# A nanobody against the helices and strands of a DUF4864 protein

A lone arginine stands on a helix of the target, the DUF4864 domain-containing protein from Planktotalea. It is the only positively charged residue in a site built from partly hydrophobic helices and neighbouring, more polar strands.

Target sequence: MFIRFIATLTLLLTLSFSGVANAQDSAKPQITGTIQNQFDAFSTDDFEKAFTYASPFIKQLFGTHQNFGVMVSRSYPMVHRAEDVRFLELRTIAGSLYQKVQVRDANGQIHFLDYQMIQGENGWKINGVQLVKASGLSA

Starting nanobody: EVQLVESGGGLVQTGGSLRLSCTASGSYFIKGDMGWYRQVPGTQYELVAGILDDGYTYYEDSVKGRFTISRDNAKNTLYLQMNSLKPEDTGMYYCAGLRIPELRASWGQGTQVTVSS

Modelled complex:
Amino acid sequence: MFIRFIATLTLLLTLSFSGVANAQDSAKPQITGTIQNQFDAFSTDDFEKAFTYASPFIKQLFGTHQNFGVMVSRSYPMVHRAEDVRFLELRTIAGSLYQKVQVRDANGQIHFLDYQMIQGENGWKINGVQLVKASGLSA
Amino acid sequence: EVQLVESGGGLVQTGGSLRLSCTASGSYFIKGDMGWYRQVPGTQYELVAGILDDGYTYYEDSVKGRFTISRDNAKNTLYLQMNSLKPEDTGMYYCAGLRIPELRASWGQGTQVTVSS
């Protein structure tokens, strides 16, 4: 009667994460990617796709991607046809992330926008966009 | 914080009219992109009408031609003129801004609209 004891060597993989990045810093690529994808959708009037990057709050606020598209095209022409997009500082204000963005509009004018970002079930979502002044204004 | 205050609701017969008003507390001015919302009990809020900063207006399909959103900047007041009311228009009506990163406007208490047969 041979009892074979199979000793299972449990290899504990201890991954030492030295210098864990700030959650804000590690999120920036996803945040800027989300914003850029929405700019790309706006550039082809794909308001249905652009609306998918909006938060549940923004979706409730506008109801439909058609209403959302009307607002963007009339109130944010620099977002509707954004050129030369530059992602500036990302900040936390009252527990929310704000991504500052510089854009050039169709007339060549520079605008600064502040994107409020929240993390949704399916990635980062845009919860608000504010036009900000260029000089000295942090928001 | 900014508080929006709705008024002008009431009980009205089918085919009747109501005019809703929205004002803001404090020194906040009702400008920029604004909207009227309604909630029928047991449902989600729905956008009824919107007015953009440039004066452009848009409406939910079931109210188009019957409702008119307007703004009087001098009175700091947003309006919803509601004509040819139907029982389906019954609900609690709220005003809110459409751009909210710097404004944490909460929904006020709303104003009840009840349309009887």
């Amino acid at each position: 009667m041979f009892i074979r004891f199979i000793a299972t060597l449990t290899l504990l993989l201890t991954l030492s994460f030295s210098g864990v990045a700030n959650a804000q810093d590690s999120a920036k690529p996803q945040i800027t990617g989300t914003i850029q994808n929405q700019f790309d959708a706006f550039s082809t009037d794909d308001f249905e796709k652009a609306f998918t990057y909006a938060s549940p709050f923004i979706k409730q606020l506008f109801g439909t991607h058609q209403n959302f598209g009307v607002m963007v095209s009339r109130s944010y022409p620099m977002v509707h046809r954004a050129e030369d997009v530059r992602f500036l500082e990302l900040r936390t204000i009252a527990g929310s992330l704000y991504q500052k963005v510089q854009v050039r509009d169709a007339n060549g004018q520079i605008h600064f926008l502040d994107y409020q970002m929240i993390q949704g079930e399916n990635g980062w979502k845009i919860n608000g966009v504010q036009l900000v002044k260029a000089s000295g204004l942090s928001a | 914080e900014v508080q929006l205050v709705e008024s002008g609701g009431g009980l009205v017969q089918t085919g009747g009219s109501l005019r809703l008003s929205c004002t803001a507390s404090g020194s906040y001015f009702i400008k920029g992109d604004m909207g009227w919302y309604r909630q029928v009990p047991g449902t989600q809020y729905e956008l009824v009408a919107g007015i953009l900063d440039d004066g452009y207006t848009y409406y939910e399909d079931s109210v188009k031609g019957r409702f008119t959103i307007s703004r009087d900047n001098a009175k700091n007041t947003l309006y919803l003129q509601m004509n040819s009311l139907k029982p389906e228009d019954t609900g609690m009506y709220y005003c809110a801004g459409l751009r909210i990163p710097e404004l944490r406007a909460s929904w006020g208490q709303g104003t009840q609209v009840t349309v009887s047969s």

Every structure and change in binding described here is computed by a model, not measured. Residues are numbered sequentially along each chain, without an antibody scheme.

That arginine, Arg74, starts in a salt bridge with Asp54 of the binder's CDR2 loop. Binder Leu52, Tyr56 and Tyr58 lie along the same helix, and Asp33 in CDR1 hydrogen-bonds to target Ser75. The binder's framework residues Tyr37, Tyr45 and Leu47, with Leu98 in CDR3, cover target Gln60, Leu61 and Phe62.

## CDR2 and CDR3 meet the target

The binder bearing Tyr58 to Phe and Pro101 to Ser is predicted to outperform the starting design. Phe58 rests on target Asn67, as the tyrosine did. Where Pro101 only grazed target Gln130, Ser101 hydrogen-bonds to target Tyr76 and pairs its backbone with that of Val129. The pose shifts, and binder Ile100 gains contact with target Met71 and its own backbone bond to Val129. Proline lacks a backbone NH and stiffens a loop, so removing it may help CDR3 pair with the strand, though this mutant cannot separate the swaps. Both are kept.

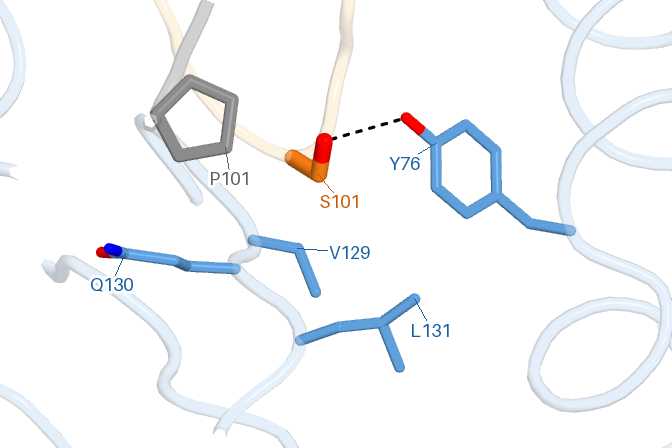
Pro101 to Ser near target Tyr76 and Val129, with the old binder overlaid on the new pose, the old side chain gray, the new one orange and target residues blue. Each close-up shows one of several predicted models, with close polar atoms joined by dashes; a bond that most other predictions lack is treated as absent in the text.

Leu52 to Trp with Arg104 to Tyr appears highly detrimental to predicted binding. Leu52 lay against target Val70, Met71 and Arg74, while Arg104 had no stable partner. The model cannot place this mutant reliably, so there are no new contacts to read. Tryptophan may be too bulky against the helix, but either swap could be responsible, and both are dropped.

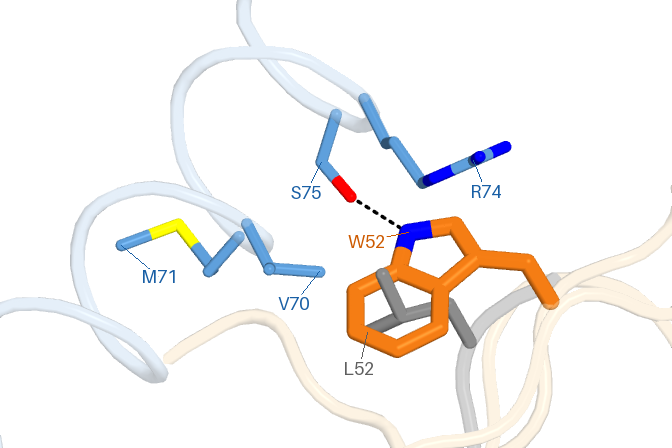
Leu52 to Trp beside target Val70, Met71, Arg74 and Ser75.

Relative to the best design so far, Ile100 to Phe with Ala105 to Pro strengthens the modelled association. Phe100 retains the isoleucine's contacts with target Met71, Tyr76 and Val129 and reaches Ile58, Phe68 and Ile126 as well. Binder position 105 goes from brushing target Ile3 to having no steady contact, and binder Tyr45 loses a backbone bond to target Gln60. Better filling of a hydrophobic pocket between helices and strands is the likeliest explanation, although proline could also help by shaping the loop. Both swaps carry forward.

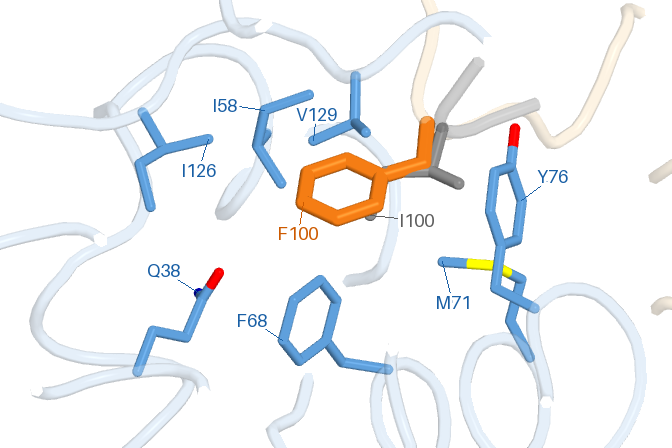
Ile100 to Phe among target Ile58, Phe68, Met71, Tyr76, Ile126 and Val129.

The effect of Asp54 to Tyr with Leu98 to Glu on computed binding is strongly negative. No dependable pose emerges. One swap removes the salt bridge to target Arg74, and the other puts a charge where leucine touched target Phe62. Either could be costly, and neither is kept.

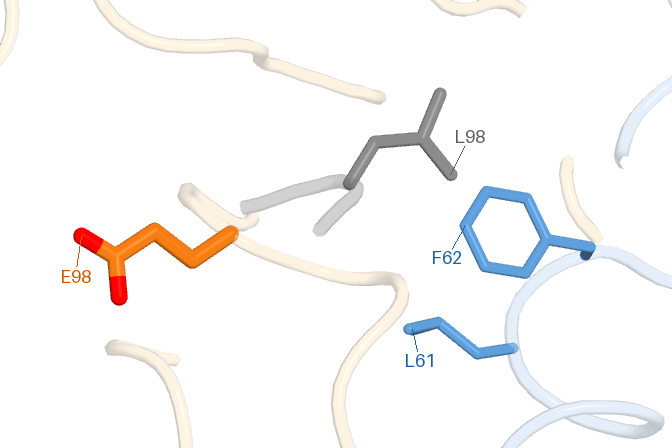
Leu98 to Glu near target Leu61 and Phe62, with the mutant overlaid on the earlier pose.

The binder bearing Tyr56 to Phe is predicted to perform like the best design so far. The ring still lies on target Val70 and Arg74, suggesting that the hydroxyl adds little. Elsewhere, binder Phe100 loses touch with target Ile58 at no evident cost. Tyr56 stays.

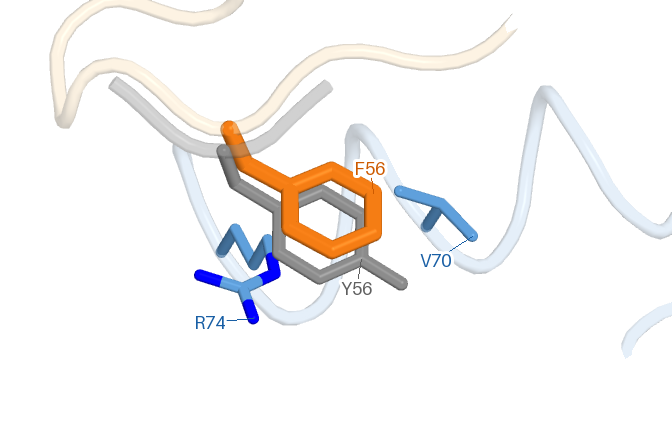
Tyr56 to Phe against target Val70 and Arg74.

## CDR3 around the strands and pocket

Asp54 to Leu with Glu102 to Thr appears very harmful to predicted binding. Asp54 paired with target Arg74, while Glu102 leaned on target Tyr98 and hydrogen-bonded to it. The mutant's placement is too uncertain to interpret, and it is discarded. Again a steep drop accompanies the loss of Asp54, which points to the salt bridge without isolating it.

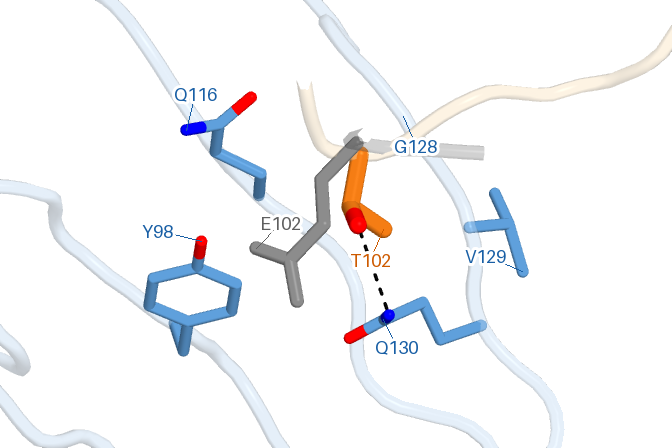
Glu102 to Thr near target Tyr98, Gln116 and Gln130.

Compared with the best design so far, Glu102 to Ser alone strengthens the predicted association. Serine gives up the contacts with target Tyr98 and hydrogen-bonds to target Gln116. A neutral side chain may sit more easily on these strands than a carboxylate, which is costly to withdraw from water. Ser102 is adopted.

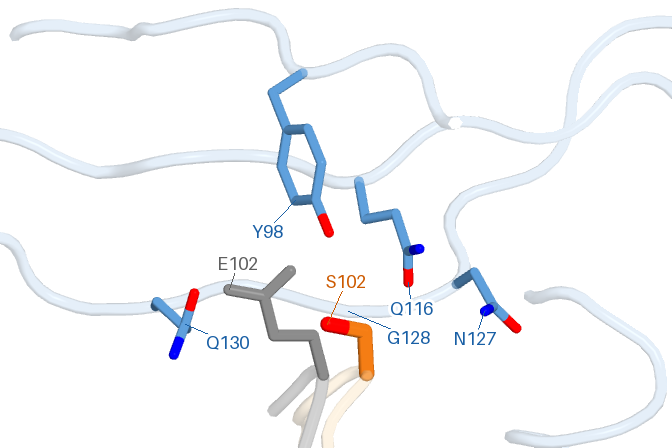
Glu102 to Ser beside target Tyr98, Gln116 and Gly128.

The effect of Arg99 to Ser on modelled binding is neutral. Both side chains only skim target Leu61 and Phe62, and serine also brushes Tyr76. Nearby contacts rearrange: binder Ser101 and Arg104 gain hydrogen bonds to target Tyr76 and Asn127 respectively, while Ser102 trades its bond to target Gln116 for contact with Gly128. That bond therefore seems dispensable. Arg99 remains.

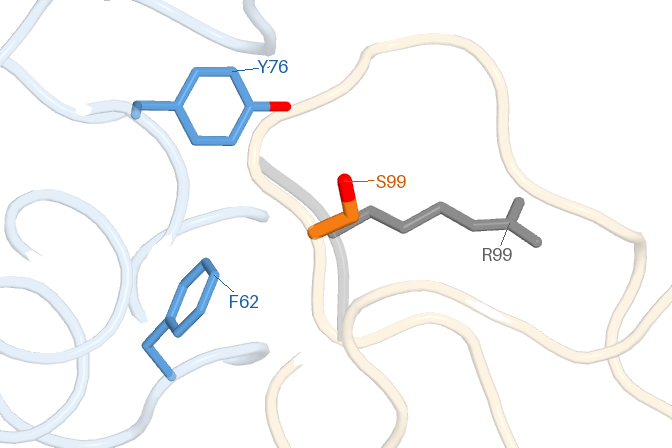
Arg99 to Ser near target Phe62 and Tyr76.

The binder bearing Phe100 to Trp and Leu103 to Thr is expected to outperform the best design so far. Trp100 preserves the backbone bond to target Val129 and most of the pocket contacts, exchanging target Ile126 and Gly128 for Phe42 and Val79. Binder position 103 stays peripheral, grazing target Phe57 instead of Gln130. The larger ring plausibly reaches further into the pocket, but the credit belongs to the pair, and both are retained.

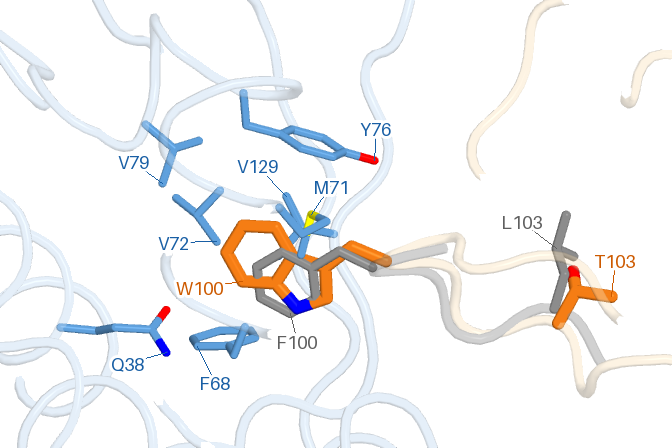
Phe100 to Trp and Leu103 to Thr, with target Phe68, Met71, Tyr76, Val79 and Val129.

Ser102 to Tyr appears inconsequential for predicted binding. By now serine makes only glancing contact with the strands. Tyrosine spreads over target Tyr98, Gln116 and Gly128 through Gln130, and hydrogen-bonds to Asp114 and Gln130. Binder Trp100 and Thr103 gain contacts too. The richer interface brings no advantage, perhaps because burying polar groups costs about what the new bonds return. Ser102 stays.

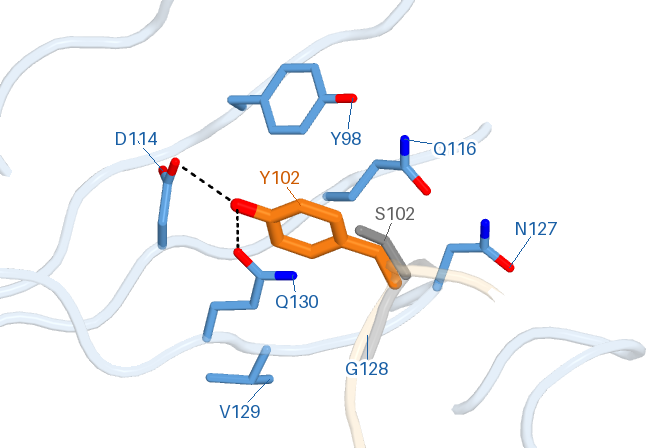
Ser102 to Tyr over target Tyr98, Asp114, Gln116 and Gln130.

Relative to the best design so far, Pro105 to Tyr leaves the computed association about the same. Proline lightly touched target Phe57 and Leu61, and tyrosine finds no lasting partner, as suits a position at the rim. Pro105 remains.

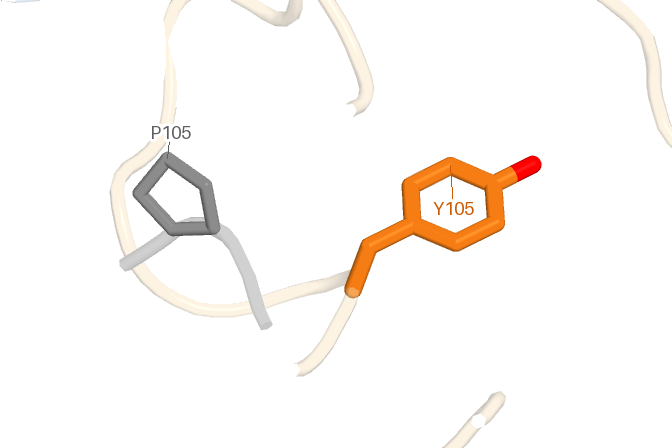
Pro105 to Tyr, with the old binder overlaid on the new pose and no target residue near enough to draw.

## CDR2 along the Arg74 helix

The effect of Tyr56 to Lys on predicted binding is sharply negative. Lysine abandons the ring's contacts with target Val70 and Arg74, and binder Tyr37 loses its bond to the backbone of target Leu61, although Trp100 picks up some pocket contacts. Since phenylalanine is tolerated here, the likely causes are the missing ring and a positive charge near the arginine. The swap is rejected.

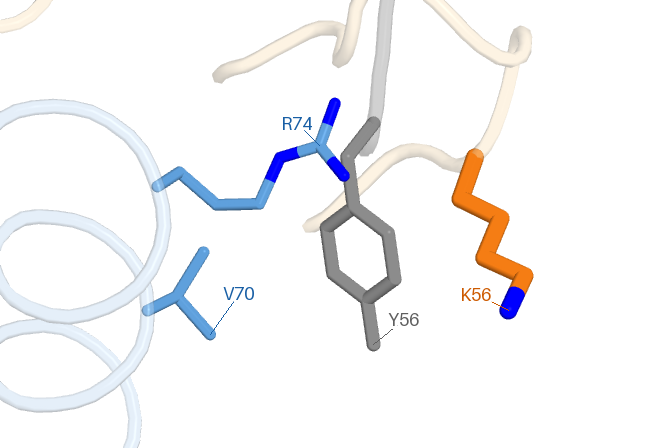
Tyr56 to Lys beside target Val70 and Arg74.

The binder bearing Phe58 to Tyr is predicted to fall far short of the best design so far. Both rings sit on target Asn67 and Val70, so the contacts do not explain the drop. This reversal does isolate one of the first mutant's swaps: in the present design, the model much prefers the ring without a hydroxyl. Phe58 stays.

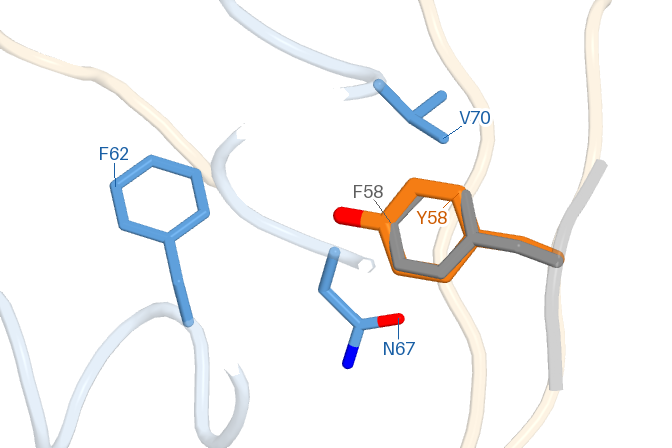
Phe58 to Tyr near target Phe62, Asn67 and Val70.

Leu52 to Tyr with Arg99 to Ile appears severely detrimental to modelled binding. Tyr52 keeps the leucine's partners and adds a hydrogen bond to the backbone of target Met71, while position 99 remains marginal. Farther off, binder Gln44 and Tyr45 gain contact with target Phe57, but Tyr37 loses its bond to target Leu61 and Leu98 leaves target Phe62. Position 99 has already tolerated serine, and both mutants with a large ring at 52 fare badly, so crowding there is the likelier cause. Neither swap is kept.

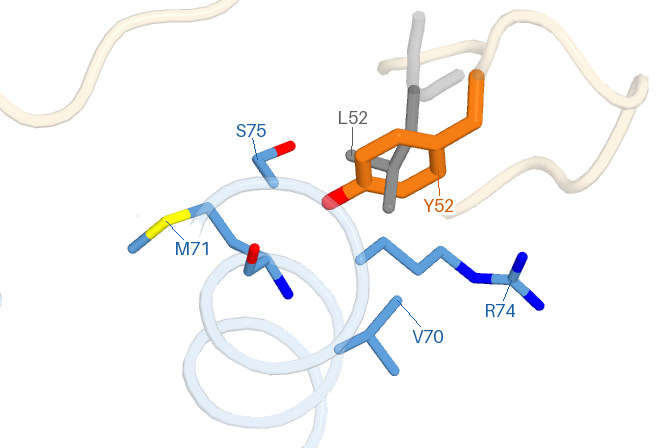
Leu52 to Tyr against target Val70, Met71, Arg74 and Ser75.

## The pocket and its neighbouring helices

Against the best design so far, Trp100 to Tyr does not appreciably alter the predicted association. Tyrosine stays in the pocket and keeps the backbone bond to target Val129. It loses target Phe42, Val72 and Val79, but touches Ile126 and Gly128 and hydrogen-bonds to Gln38 and, through its backbone, Tyr76. These gains may offset the smaller ring. Trp100 is retained.

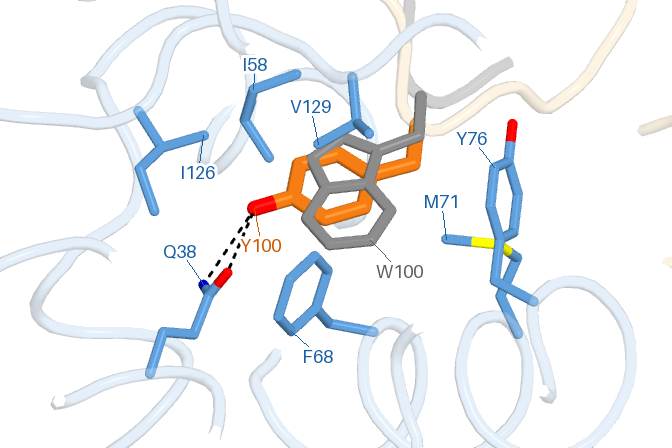
Trp100 to Tyr among target Gln38, Phe68, Met71, Tyr76 and Val129.

The effect of Phe58 to His with Trp100 to Ser on computed binding is heavily negative. The model finds no convincing arrangement for the complex. Histidine makes the ring facing target Asn67 and Val70 more polar, and serine is far too small to replace tryptophan in the pocket. Both may contribute, and both are dropped.

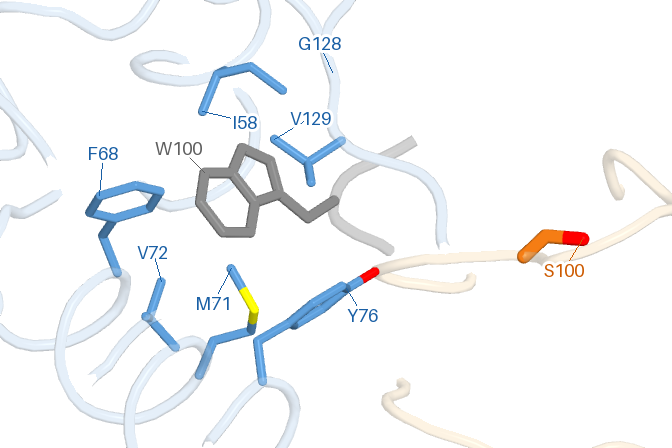
Trp100 to Ser amid target Phe68, Met71, Tyr76 and Val129, with the mutant overlaid on the earlier pose.

The binder bearing Asp33 to Tyr is predicted to outperform the best design so far. Aspartate hydrogen-bonded to target Ser75, whereas tyrosine settles on target Leu61 and Phe62, a nonpolar patch that should suit a ring. The pose shifts as well. Binder Trp100 leaves target Phe42, meets Ser75 and Leu131, and pairs its backbone with Leu131. Binder Leu52 and Leu98 release target Val70 and Phe62 respectively. The gain may reflect this reseating as much as the ring itself. Tyr33 is kept.

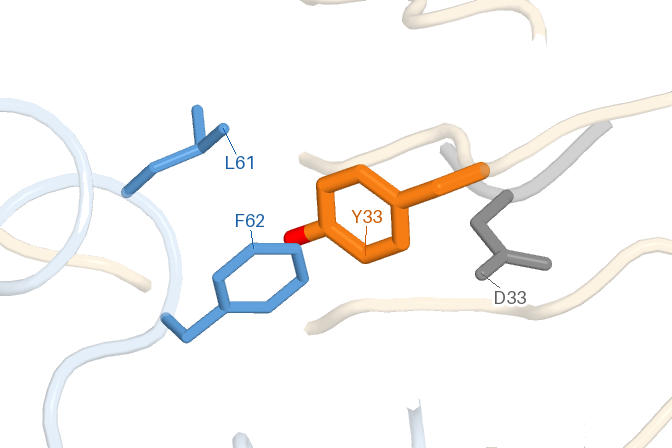
Asp33 to Tyr beside target Leu61 and Phe62, with the old binder overlaid on the new pose.

## The whole interface

This last mutant is the best overall, with predicted binding far better than at the start. It carries Asp33 to Tyr, Tyr58 to Phe, Ile100 to Trp, Pro101 to Ser, Glu102 to Ser, Leu103 to Thr and Ala105 to Pro. In its confidently modelled pose, Thr103 lies across the strands and hydrogen-bonds to target Tyr98 and Gln130, while Pro105 rests on target Phe57.

Final sequence: EVQLVESGGGLVQTGGSLRLSCTASGSYFIKGYMGWYRQVPGTQYELVAGILDDGYTFYEDSVKGRFTISRDNAKNTLYLQMNSLKPEDTGMYYCAGLRWSSTRPSWGQGTQVTVSS

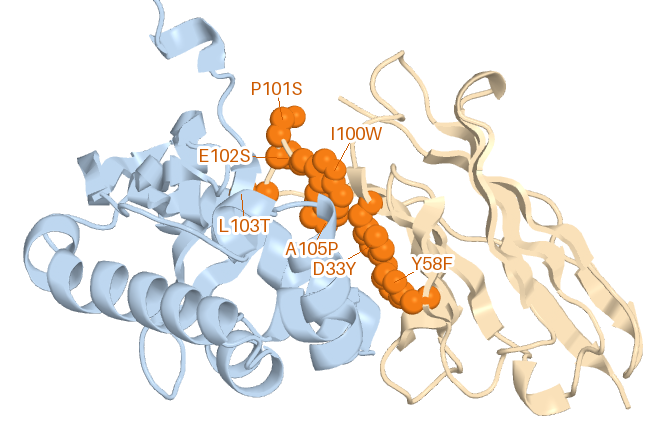
The final complex, with the target pale blue, the binder pale orange and side chains that differ from the start as orange spheres.

The predictions favor a large aromatic residue at binder position 100, tryptophan or tyrosine, against target Met71 and Tyr76, in a CDR3 whose backbone can bond to the adjoining strand. They prefer serine or tyrosine to glutamate at 102, and tolerate change at 99 and 105. Over target Leu61 and Phe62, they favor tyrosine at binder position 33, alongside the framework's Tyr37 and Leu47.

Along the Arg74 helix, the favored binder has leucine at 52, aspartate at 54, an aromatic ring at 56 and phenylalanine at 58. The predictions argue directly against lysine at 56 and tyrosine at 58. From paired swaps, and so less certainly, they also discourage bulky rings at 52, losing the acid at 54, a charge at 98 and a small side chain at 100.